# Fitting a helical minibinder to an ESAT-6-like protein

The target, an ESAT-6-like protein from Micrococcaceae, presents a long helical surface where aliphatic and aromatic side chains lie among charged and polar ones. A binder has to cover the greasy stretch without crowding it or stranding a charge away from water.

Target sequence: MSIVQIDVEDLRAKSGAVEGSIGRLQAEVSTMEANLRQLQDTWRGQAAANFQGVLTEWRATQQRVEESLAGIRRAMDAAATQYQDAETANAAMFRF

Starting binder, 63 residues: MREEFRRLVDRYDDRLDPAIRRFLRSVEALYEELLDSGVYDEDSEEVRTVLRLGIAIIDASVR

Here is the predicted structure of the unmutated complex.
């Protein structure tokens, strides 16, 4: 088993786990926002404003993470293809 | 910032609403998975924002 194949499979598994965690966090954020109306009287002032500000940053950050994961997936797919092409070329080169 | 997040979670765990506790577990899971991916480190803005979200909700939940 080549190092490239091991690295690609491991990277794909970890990228999938990260994507799964982002989805679960996104769902939890949505649930928390739905509940915040019931809690707004207890979350007055600067603490509530700070949370909403960080939540806005999280939504922008979430989009950047999703774009980065897509880029990582493309890079992993390209590396796997490059490795397969190199093995094919090496096998062709050693045909006597 | 990870140590601050864990200290706050440990300090207030028994006083946080169950929905907030689920959110914090998701924050911690995402933090660990981002680092384990090898793509991000503790200085990455993505990692910092995840932890800041967890710290902010704890701050808002305690007075």
């Amino acid at each position: 088993m080549s190092i490239v194949q091991i690295d690609v499979e491991d990277l794909r598994a970890k990228s999938g786990a990260v994507e799964g965690s982002i989805g679960r966090l996104q769902a939890e954020v949505s649930t928390m926002e739905a509940n915040l109306r019931q809690l707004q009287d207890t979350w007055r002032g600067q603490a509530a404003a700070n949370f909403q500000g960080v939540l806005t940053e999280w939504r922008a950050t979430q989009q950047r993470v999703e774009e980065s994961l897509a880029g990582i997936r493309r890079a992993m797919d390209a590396a796997a293809t490059q490795y397969q092409d190199a093995e094919t070329a090496n096998a062709a080169m050693f045909r006597f | 910032m990870r140590e601050e997040f864990r200290r706050l979670v440990d300090r207030y765990d028994d006083r946080l609403d169950p929905a907030i506790r689920r959110f914090l577990r998701s924050v911690e899971a995402l933090y660990e998975e981002l680092l384990d991916s090898g793509v991000y480190d503790e200085d990455s803005e993505e990692v910092r924002t995840v932890l800041r979200l967890g710290i902010a909700i704890i701050d808002a939940s305690v007075r």

All structures and binding outcomes here come from computational prediction, not measurement.

The binder meets the target through its second and third helices and the loop between them. Every mutation is in the binder, and each design is built on and compared with the incumbent, the best design so far. The starting binder is the first incumbent.

## Tyrosine in place of Arg22, alanine in place of Glu33, glutamate in place of Arg63

On the second helix, Arg22 grazes target Glu28, while Glu33 lies against target Ala17 and Val18 and hydrogen-bonds to Ser21. Terminal Arg63 has no lasting contact.

This variant behaves as a compromised binder in the prediction and cannot be placed reliably. Alanine cannot keep the hydrogen bond, which is one possible cost.

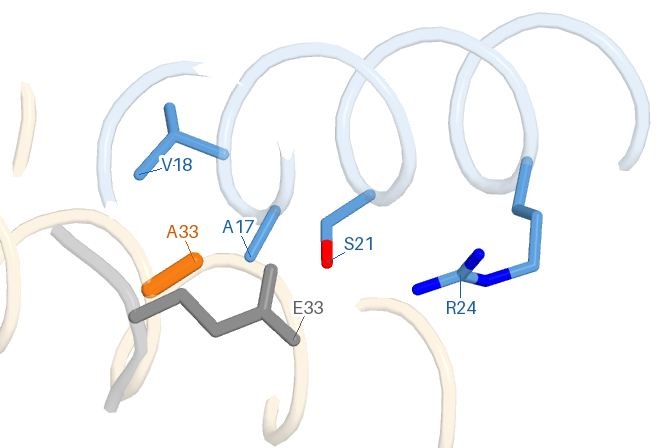
Alanine in place of Glu33, overlaid on the earlier pose near target Ala17, Val18, Ser21 and Arg24, with the old side chain gray, the new one orange and target residues blue. The close-ups each come from a single predicted structure, whose polar contacts are dashed; the discussion ignores those that don't recur across predictions.

## Methionine in place of Leu30, isoleucine in place of Leu34, valine in place of Asp36

Leu30 rests on target Ser21, Ile22 and Trp58. Further along the second helix, Leu34 brushes target Val18 and Asp36 brushes target Lys14.

What these mutations do to predicted binding is reduce it. No dependable pose emerges, and their individual effects cannot be separated.

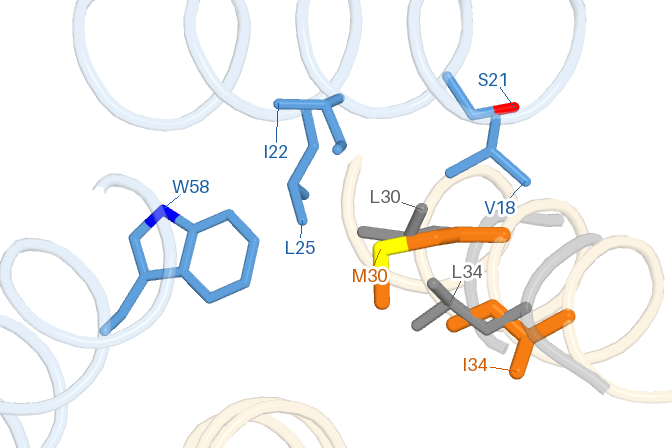
Methionine and isoleucine in place of Leu30 and Leu34, overlaid on the earlier pose near target Val18, Ile22 and Trp58.

## Aspartate in place of Val39, valine in place of Leu53

Val39, in the loop, touches target Ile72. Leu53, on the third helix, nestles among target Phe51, Val54, Leu55 and Trp58.

This variant is predicted to bind worse, and its placement is uncertain. A carboxylate beside a hydrophobic patch and a shorter side chain in the aromatic cluster could both contribute.

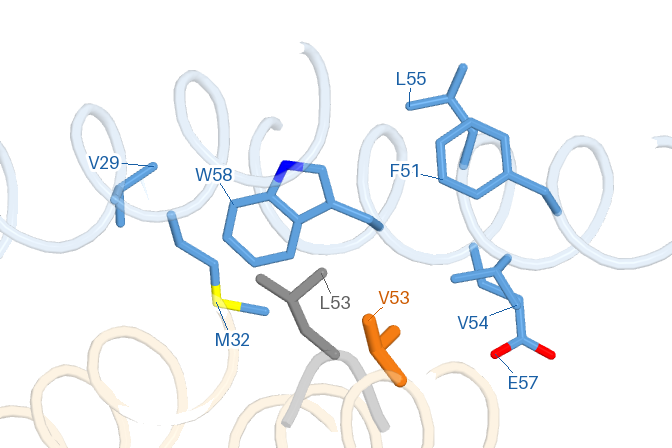
Valine in place of Leu53, with target Phe51, Val54, Leu55 and Trp58.

## Lysine in place of Ala56, asparagine in place of Arg63

Ala56, on the third helix, sits against target Phe51 and Val54, while Arg63 has no steady partner.

What follows for predicted binding is no net effect, and the incumbent stays. The pose is too uncertain to show how the lysine is accommodated.

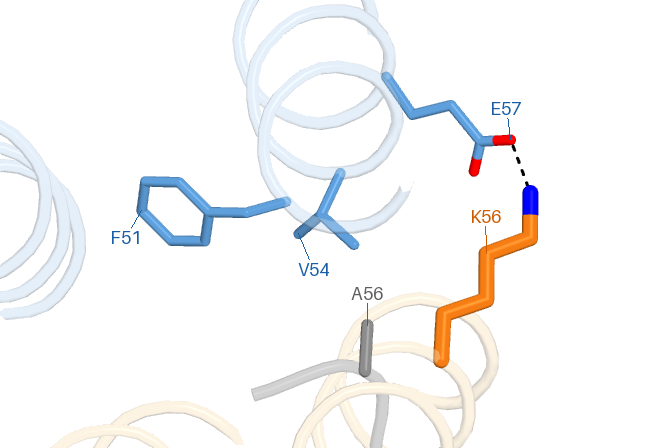
Lysine in place of Ala56, with target Phe51, Val54 and Glu57.

## Phenylalanine in place of Val39, serine in place of Arg63

Val39 reaches only target Ile72, and Arg63 remains unengaged.

In predicted binding, this design is superior and becomes the incumbent. Phe39 spreads across target Ser21, Ile22, Leu25, Leu69 and Ile72. The binder shifts, moving its Phe23 from target Leu25, Glu28 and Val29 onto Met32, Asn35 and Leu36. Since Ser63 finds no partner, the ring's wider hydrophobic coverage is the likelier explanation, though it is not tested alone.

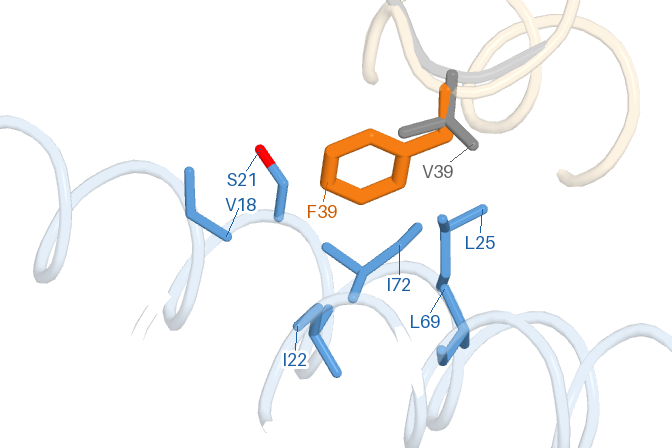
Phenylalanine in place of Val39 near target Ile22, Leu25, Leu69 and Ile72, with the old binder overlaid on the new pose.

## Aspartate in place of Leu34

In the new incumbent, Leu34 leans on target Leu25.

This mutation strongly disfavors predicted binding and leaves no reliable pose. Aspartate probably pays to shed water beside a leucine that offers no polar partner in return.

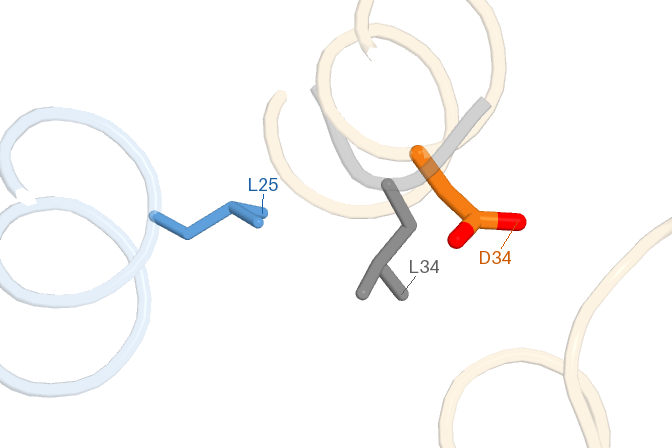
Aspartate in place of Leu34, overlaid on the earlier pose beside target Leu25.

## Glycine in place of Ala56, phenylalanine in place of Ile57

Ala56 touches target Phe51 and Val54. Its neighbor Ile57 meets target Leu39, Trp43 and Phe51.

The modelled variant behaves as a weaker binder. Gly56 only skims target Val54, and Phe57 contacts target Phe51 and Val54 but misses Leu39 and Trp43. The pose shifts, and binder Val27 and Leu30 lose contacts. Glycine may loosen the helix, or the ring may fit poorly.

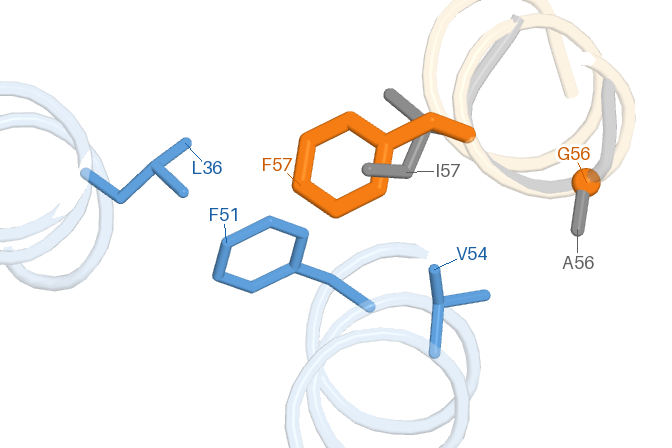
Phenylalanine and glycine in place of Ile57 and Ala56 near target Leu36, Phe51 and Val54, with the old binder overlaid on the new pose.

## Isoleucine in place of Val27, tryptophan in place of Glu33

Val27, on the second helix, contacts target Met32. Glu33 now lies along target Arg24 and Leu25, forming a salt bridge with the arginine.

The effect on predicted binding is a large reduction, with no trustworthy pose. Tryptophan cannot form that salt bridge, and either larger side chain could crowd the interface.

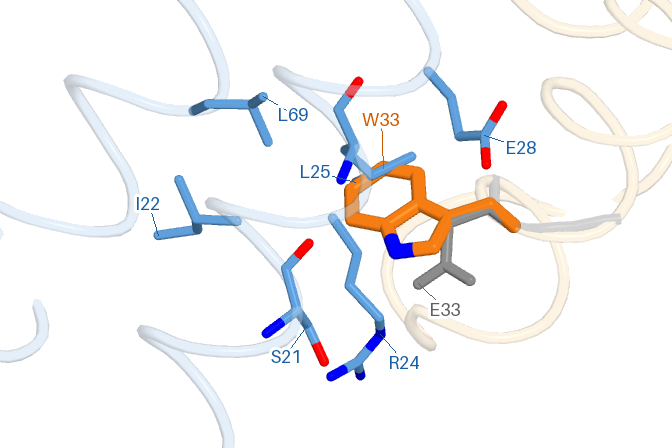
Tryptophan in place of Glu33, overlaid on the earlier pose near target Ser21, Arg24 and Leu25.

## Arginine in place of Leu30

Leu30 sits mid-interface against target Glu28, Val29, Met32 and Trp58.

This variant is predicted to bind far worse and has no settled placement. Although target Glu28 is nearby, the surroundings are mostly nonpolar, so burying a positive charge probably costs more than any ion pair returns.

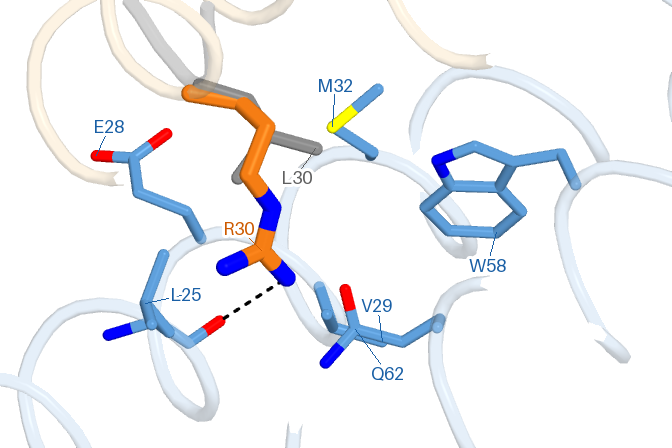
Arginine in place of Leu30, with target Glu28, Val29, Met32 and Trp58.

## Leucine in place of Phe23, arginine in place of Tyr40, phenylalanine in place of Leu53

Phe23 covers target Met32, Asn35, Leu36 and Leu39. Tyr40, in the loop, hydrogen-bonds to target Ser68. Leu53 contacts target Met32, Phe51, Val54 and Trp58.

What follows is a predicted impairment of binding, without a credible pose. With several anchors altered together, the loss cannot be assigned to any one.

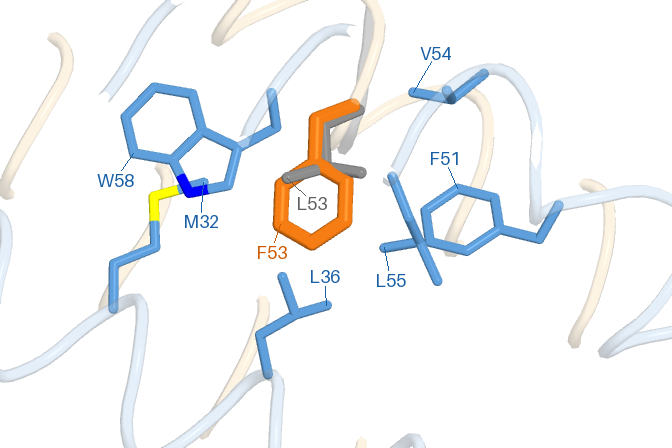
Phenylalanine in place of Leu53, overlaid on the earlier pose near target Met32, Phe51, Val54 and Trp58.

## Alanine in place of Tyr40

Tyr40's contact is its hydrogen bond to target Ser68.

In computed binding, alanine makes this design inferior to the incumbent. Ala40 holds no steady contact, and the pose shifts: binder Leu30 and Phe39 pick up target Ser21 and Ser15 respectively, but binder Phe23 leaves target Asn35, Leu36 and Leu39. The tyrosine seems to help position the whole binder.

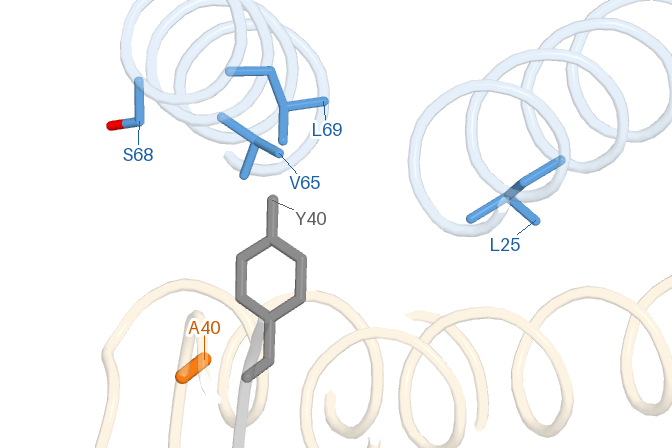
Alanine in place of Tyr40, with target Val65, Ser68 and Leu69.

## Alanine in place of Glu33, phenylalanine in place of Ile57

Glu33 pairs with target Arg24 and touches Leu25, while Ile57 meets target Leu39, Trp43 and Phe51.

Together these mutations disfavor predicted binding. Ala33 retains only target Leu25. Phe57 reaches target Leu36, Leu39, Phe51 and Val54, but both it and binder Ala60 lose target Trp43. Either the missing salt bridge or the uncovered tryptophan could be responsible.

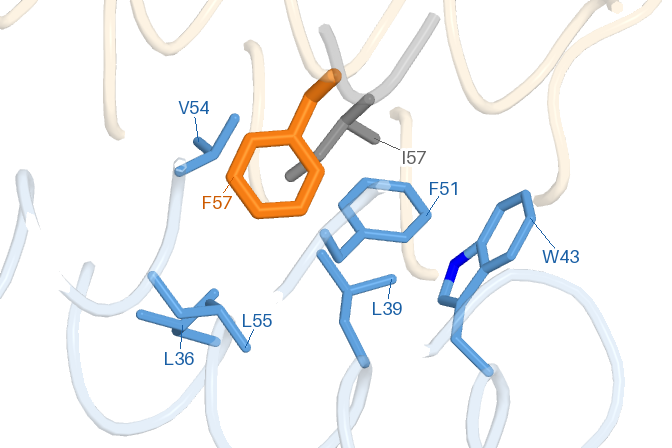
Phenylalanine in place of Ile57, with target Leu36, Leu39, Trp43 and Phe51.

## Leucine in place of Ala29

Ala29, on the second helix, makes glancing contact with target Glu28.

The variant behaves as a poorer binder in the prediction. Leu29 still only grazes that glutamate. Binder Ile20 and Ile57 gain contacts, while binder Ser26 loses its hydrogen bond to target Asn35 and binder Ser37 leaves target Leu25. The extra bulk apparently finds nothing to fill.

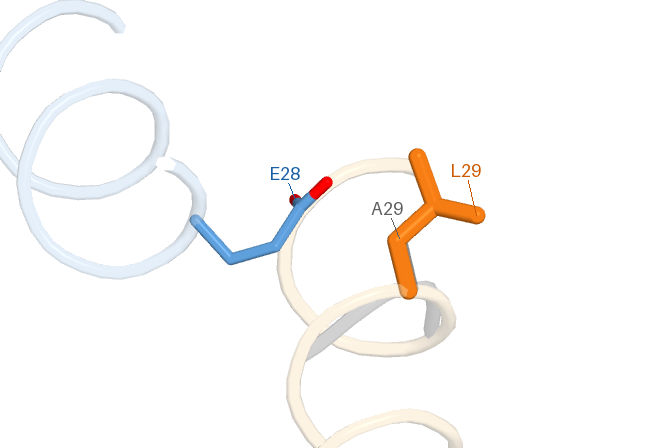
Leucine in place of Ala29, beside target Glu28.

## Isoleucine in place of Leu34, arginine in place of Ile57, leucine in place of Ala60

Leu34 touches target Leu25, and Ile57 touches target Leu39, Trp43 and Phe51. Near the end of the third helix, Ala60 reaches only target Trp43.

These mutations improve predicted binding, and all pass into the new incumbent. Leu60 extends over target Leu36, Trp43, Ala47, Ala48 and Phe51. Arg57 lies against target Met32 and Phe51, and Ile34 meets target Val18. The pose shifts, pairing binder Arg22 with target Glu28 and returning binder Phe23 to target Leu25 and Glu28. Leucine filling space that alanine leaves empty is a plausible, but unisolated, cause.

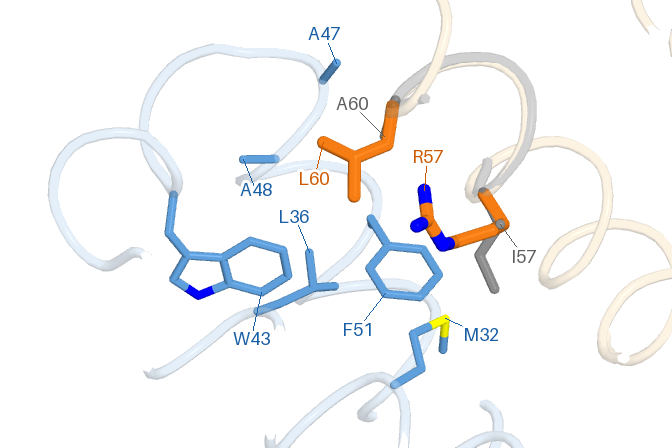
Leucine and arginine in place of Ala60 and Ile57 near target Met32, Trp43, Ala47 and Phe51, with the old binder overlaid on the new pose.

## Methionine in place of Glu33, alanine in place of Glu45, arginine in place of Ala56

Glu33 now rests on target Ala17 and Val18. Glu45, on the third helix, sits near the like-charged target Glu57, and Ala56 touches target Phe51 and Val54.

This variant is expected to bind much worse, and its pose is unresolved. Any relief of charge repulsion is apparently outweighed. The earlier design carrying Lys56 holds level, so a long cation there is not an obvious explanation by itself.

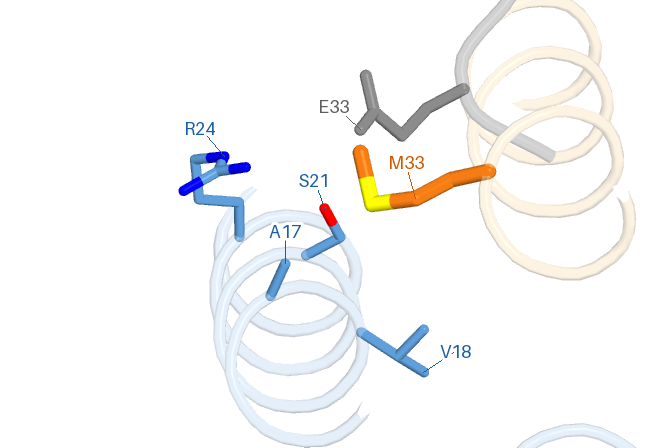
Methionine in place of Glu33, with target Ala17, Val18, Ser21 and Arg24.

## Tyrosine in place of Leu30, isoleucine in place of Arg57

Leu30 contacts target Ser21, Ile22 and Trp58, while Arg57 contacts target Met32 and Phe51.

What follows for predicted binding is enhancement, making this the incumbent. Tyr30 spans target Leu25, Val29, Met32, Trp58 and Gln62, hydrogen-bonding to the glutamine. The restored Ile57 meets target Trp43 and Phe51. As the pose shifts, binder Arg22 loses its salt bridge, binder Ala19 and Ile20 reach target Leu39, and binder Phe23 regains target Asn35. Both mutations plausibly help by placing uncharged bulk against hydrophobic surface.

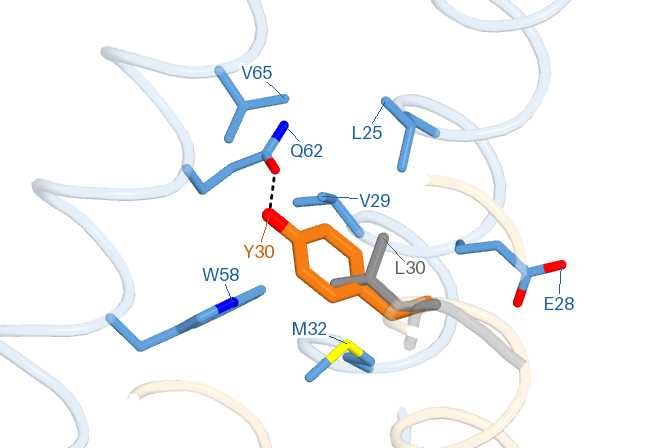
Tyrosine in place of Leu30 near target Leu25, Val29, Trp58 and Gln62, with the old binder overlaid on the new pose.

## Methionine in place of Leu53

Leu53 fits among target Phe51, Val54, Leu55 and Trp58.

For predicted binding, methionine leaves the design inferior to the incumbent. Met53 keeps only target Val54 and Trp58. Binder Glu46 gains target Thr61, but binder Ala56 loses target Phe51 and binder Leu60 loses target Ala48. Leucine's particular shape seems to matter, consistent with the weaker designs carrying valine or phenylalanine here.

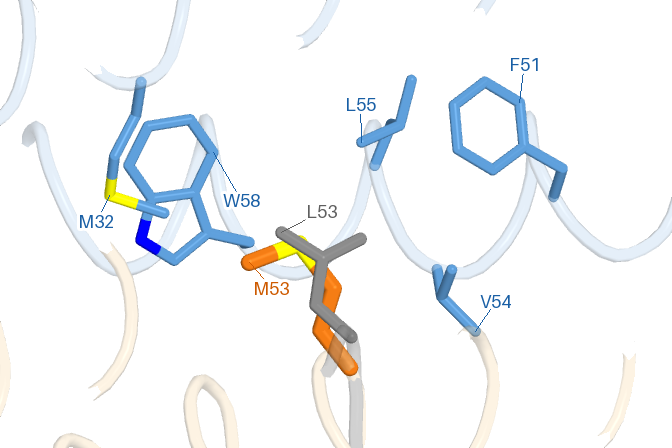
Methionine in place of Leu53, with target Phe51, Val54, Leu55 and Trp58.

## Methionine in place of Tyr40, asparagine in place of Arg52

Tyr40 now lies on target Val65. Arg52, on the third helix, forms a salt bridge with target Glu57.

These mutations heavily disfavor computed binding. Met40 just brushes target Ser68, and Asn52 has no stable partner. Contacts rearrange elsewhere, with binder Tyr30 trading target Trp58 for Val65. Losing the loop's ring and the ion pair together probably accounts for the drop.

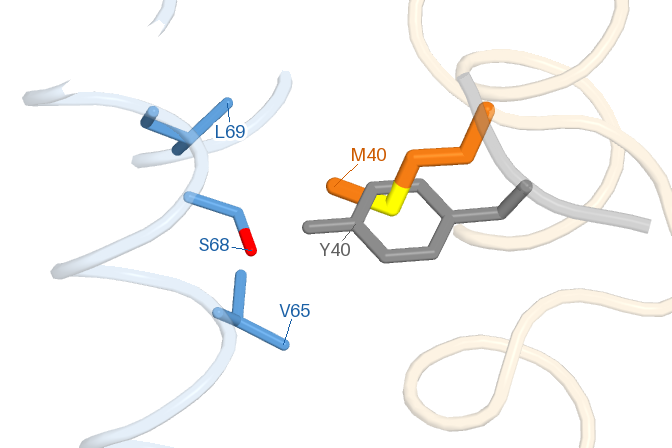
Methionine in place of Tyr40, with target Val65, Ser68 and Leu69.

## Arginine in place of Asp13

Asp13, on the first helix, has no persistent contact with the target.

The variant behaves as an improved binder in the prediction and becomes the incumbent. Arg13 also stays clear of the target. Binder Ser26 gains a hydrogen bond to target Glu28, and binder Tyr30 loses target Met32. These contacts do not explain the gain, which may be an indirect effect of reversing the charge.

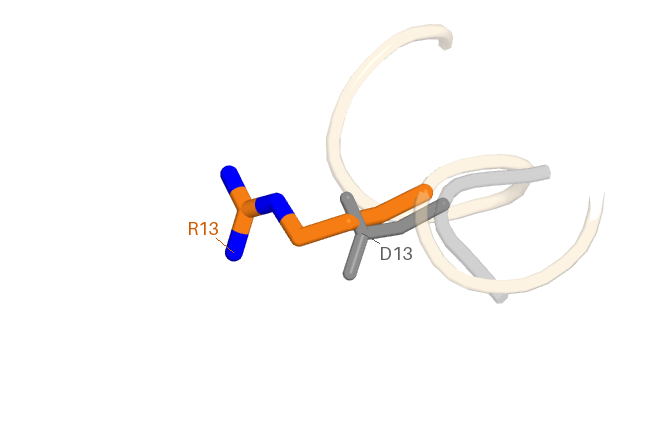
Arginine in place of Asp13, with no target residue close enough to be drawn.

## The resulting binder and the target's preferences

That last design is the best overall, predicted to bind far better than the start and modelled with a confident interface. It carries Arg13, Tyr30, Ile34, Phe39, Leu60 and Ser63.

Final sequence: MREEFRRLVDRYRDRLDPAIRRFLRSVEAYYEEILDSGFYDEDSEEVRTVLRLGIAIIDLSVS

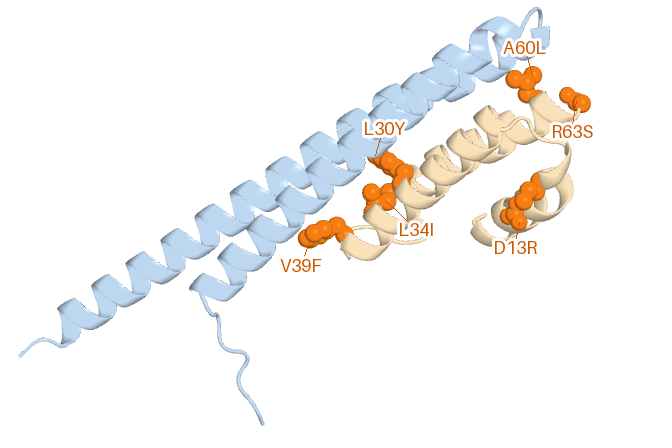
The whole final complex, with the target pale blue, the binder pale orange and side chains that differ from the start as orange spheres.

The predictions favor a continuous hydrophobic face. On the second helix, binder Phe23 covers target Met32 and Leu36, Tyr30 covers target Leu25, Val29 and Trp58, and an aliphatic residue at 34 meets target Leu25. In the loop, aromatic rings suit position 39, against target Val18, Leu69 and Ile72, and position 40, against target Val65. On the third helix, branched aliphatic side chains fit the target's aromatic cluster: Leu53 by Phe51 and Trp58, and Ile57 and Leu60 by Trp43 and Phe51.

Flanking charges appear worth keeping, with binder Glu33 paired to target Arg24 and binder Arg52 to target Glu57, although neither is tested alone. The predictions most clearly disfavor arginine at binder position 30 and aspartate at 34. They also argue against trimming Tyr40, reshaping Leu53 or enlarging Ala29 and, less directly, against phenylalanine at 57.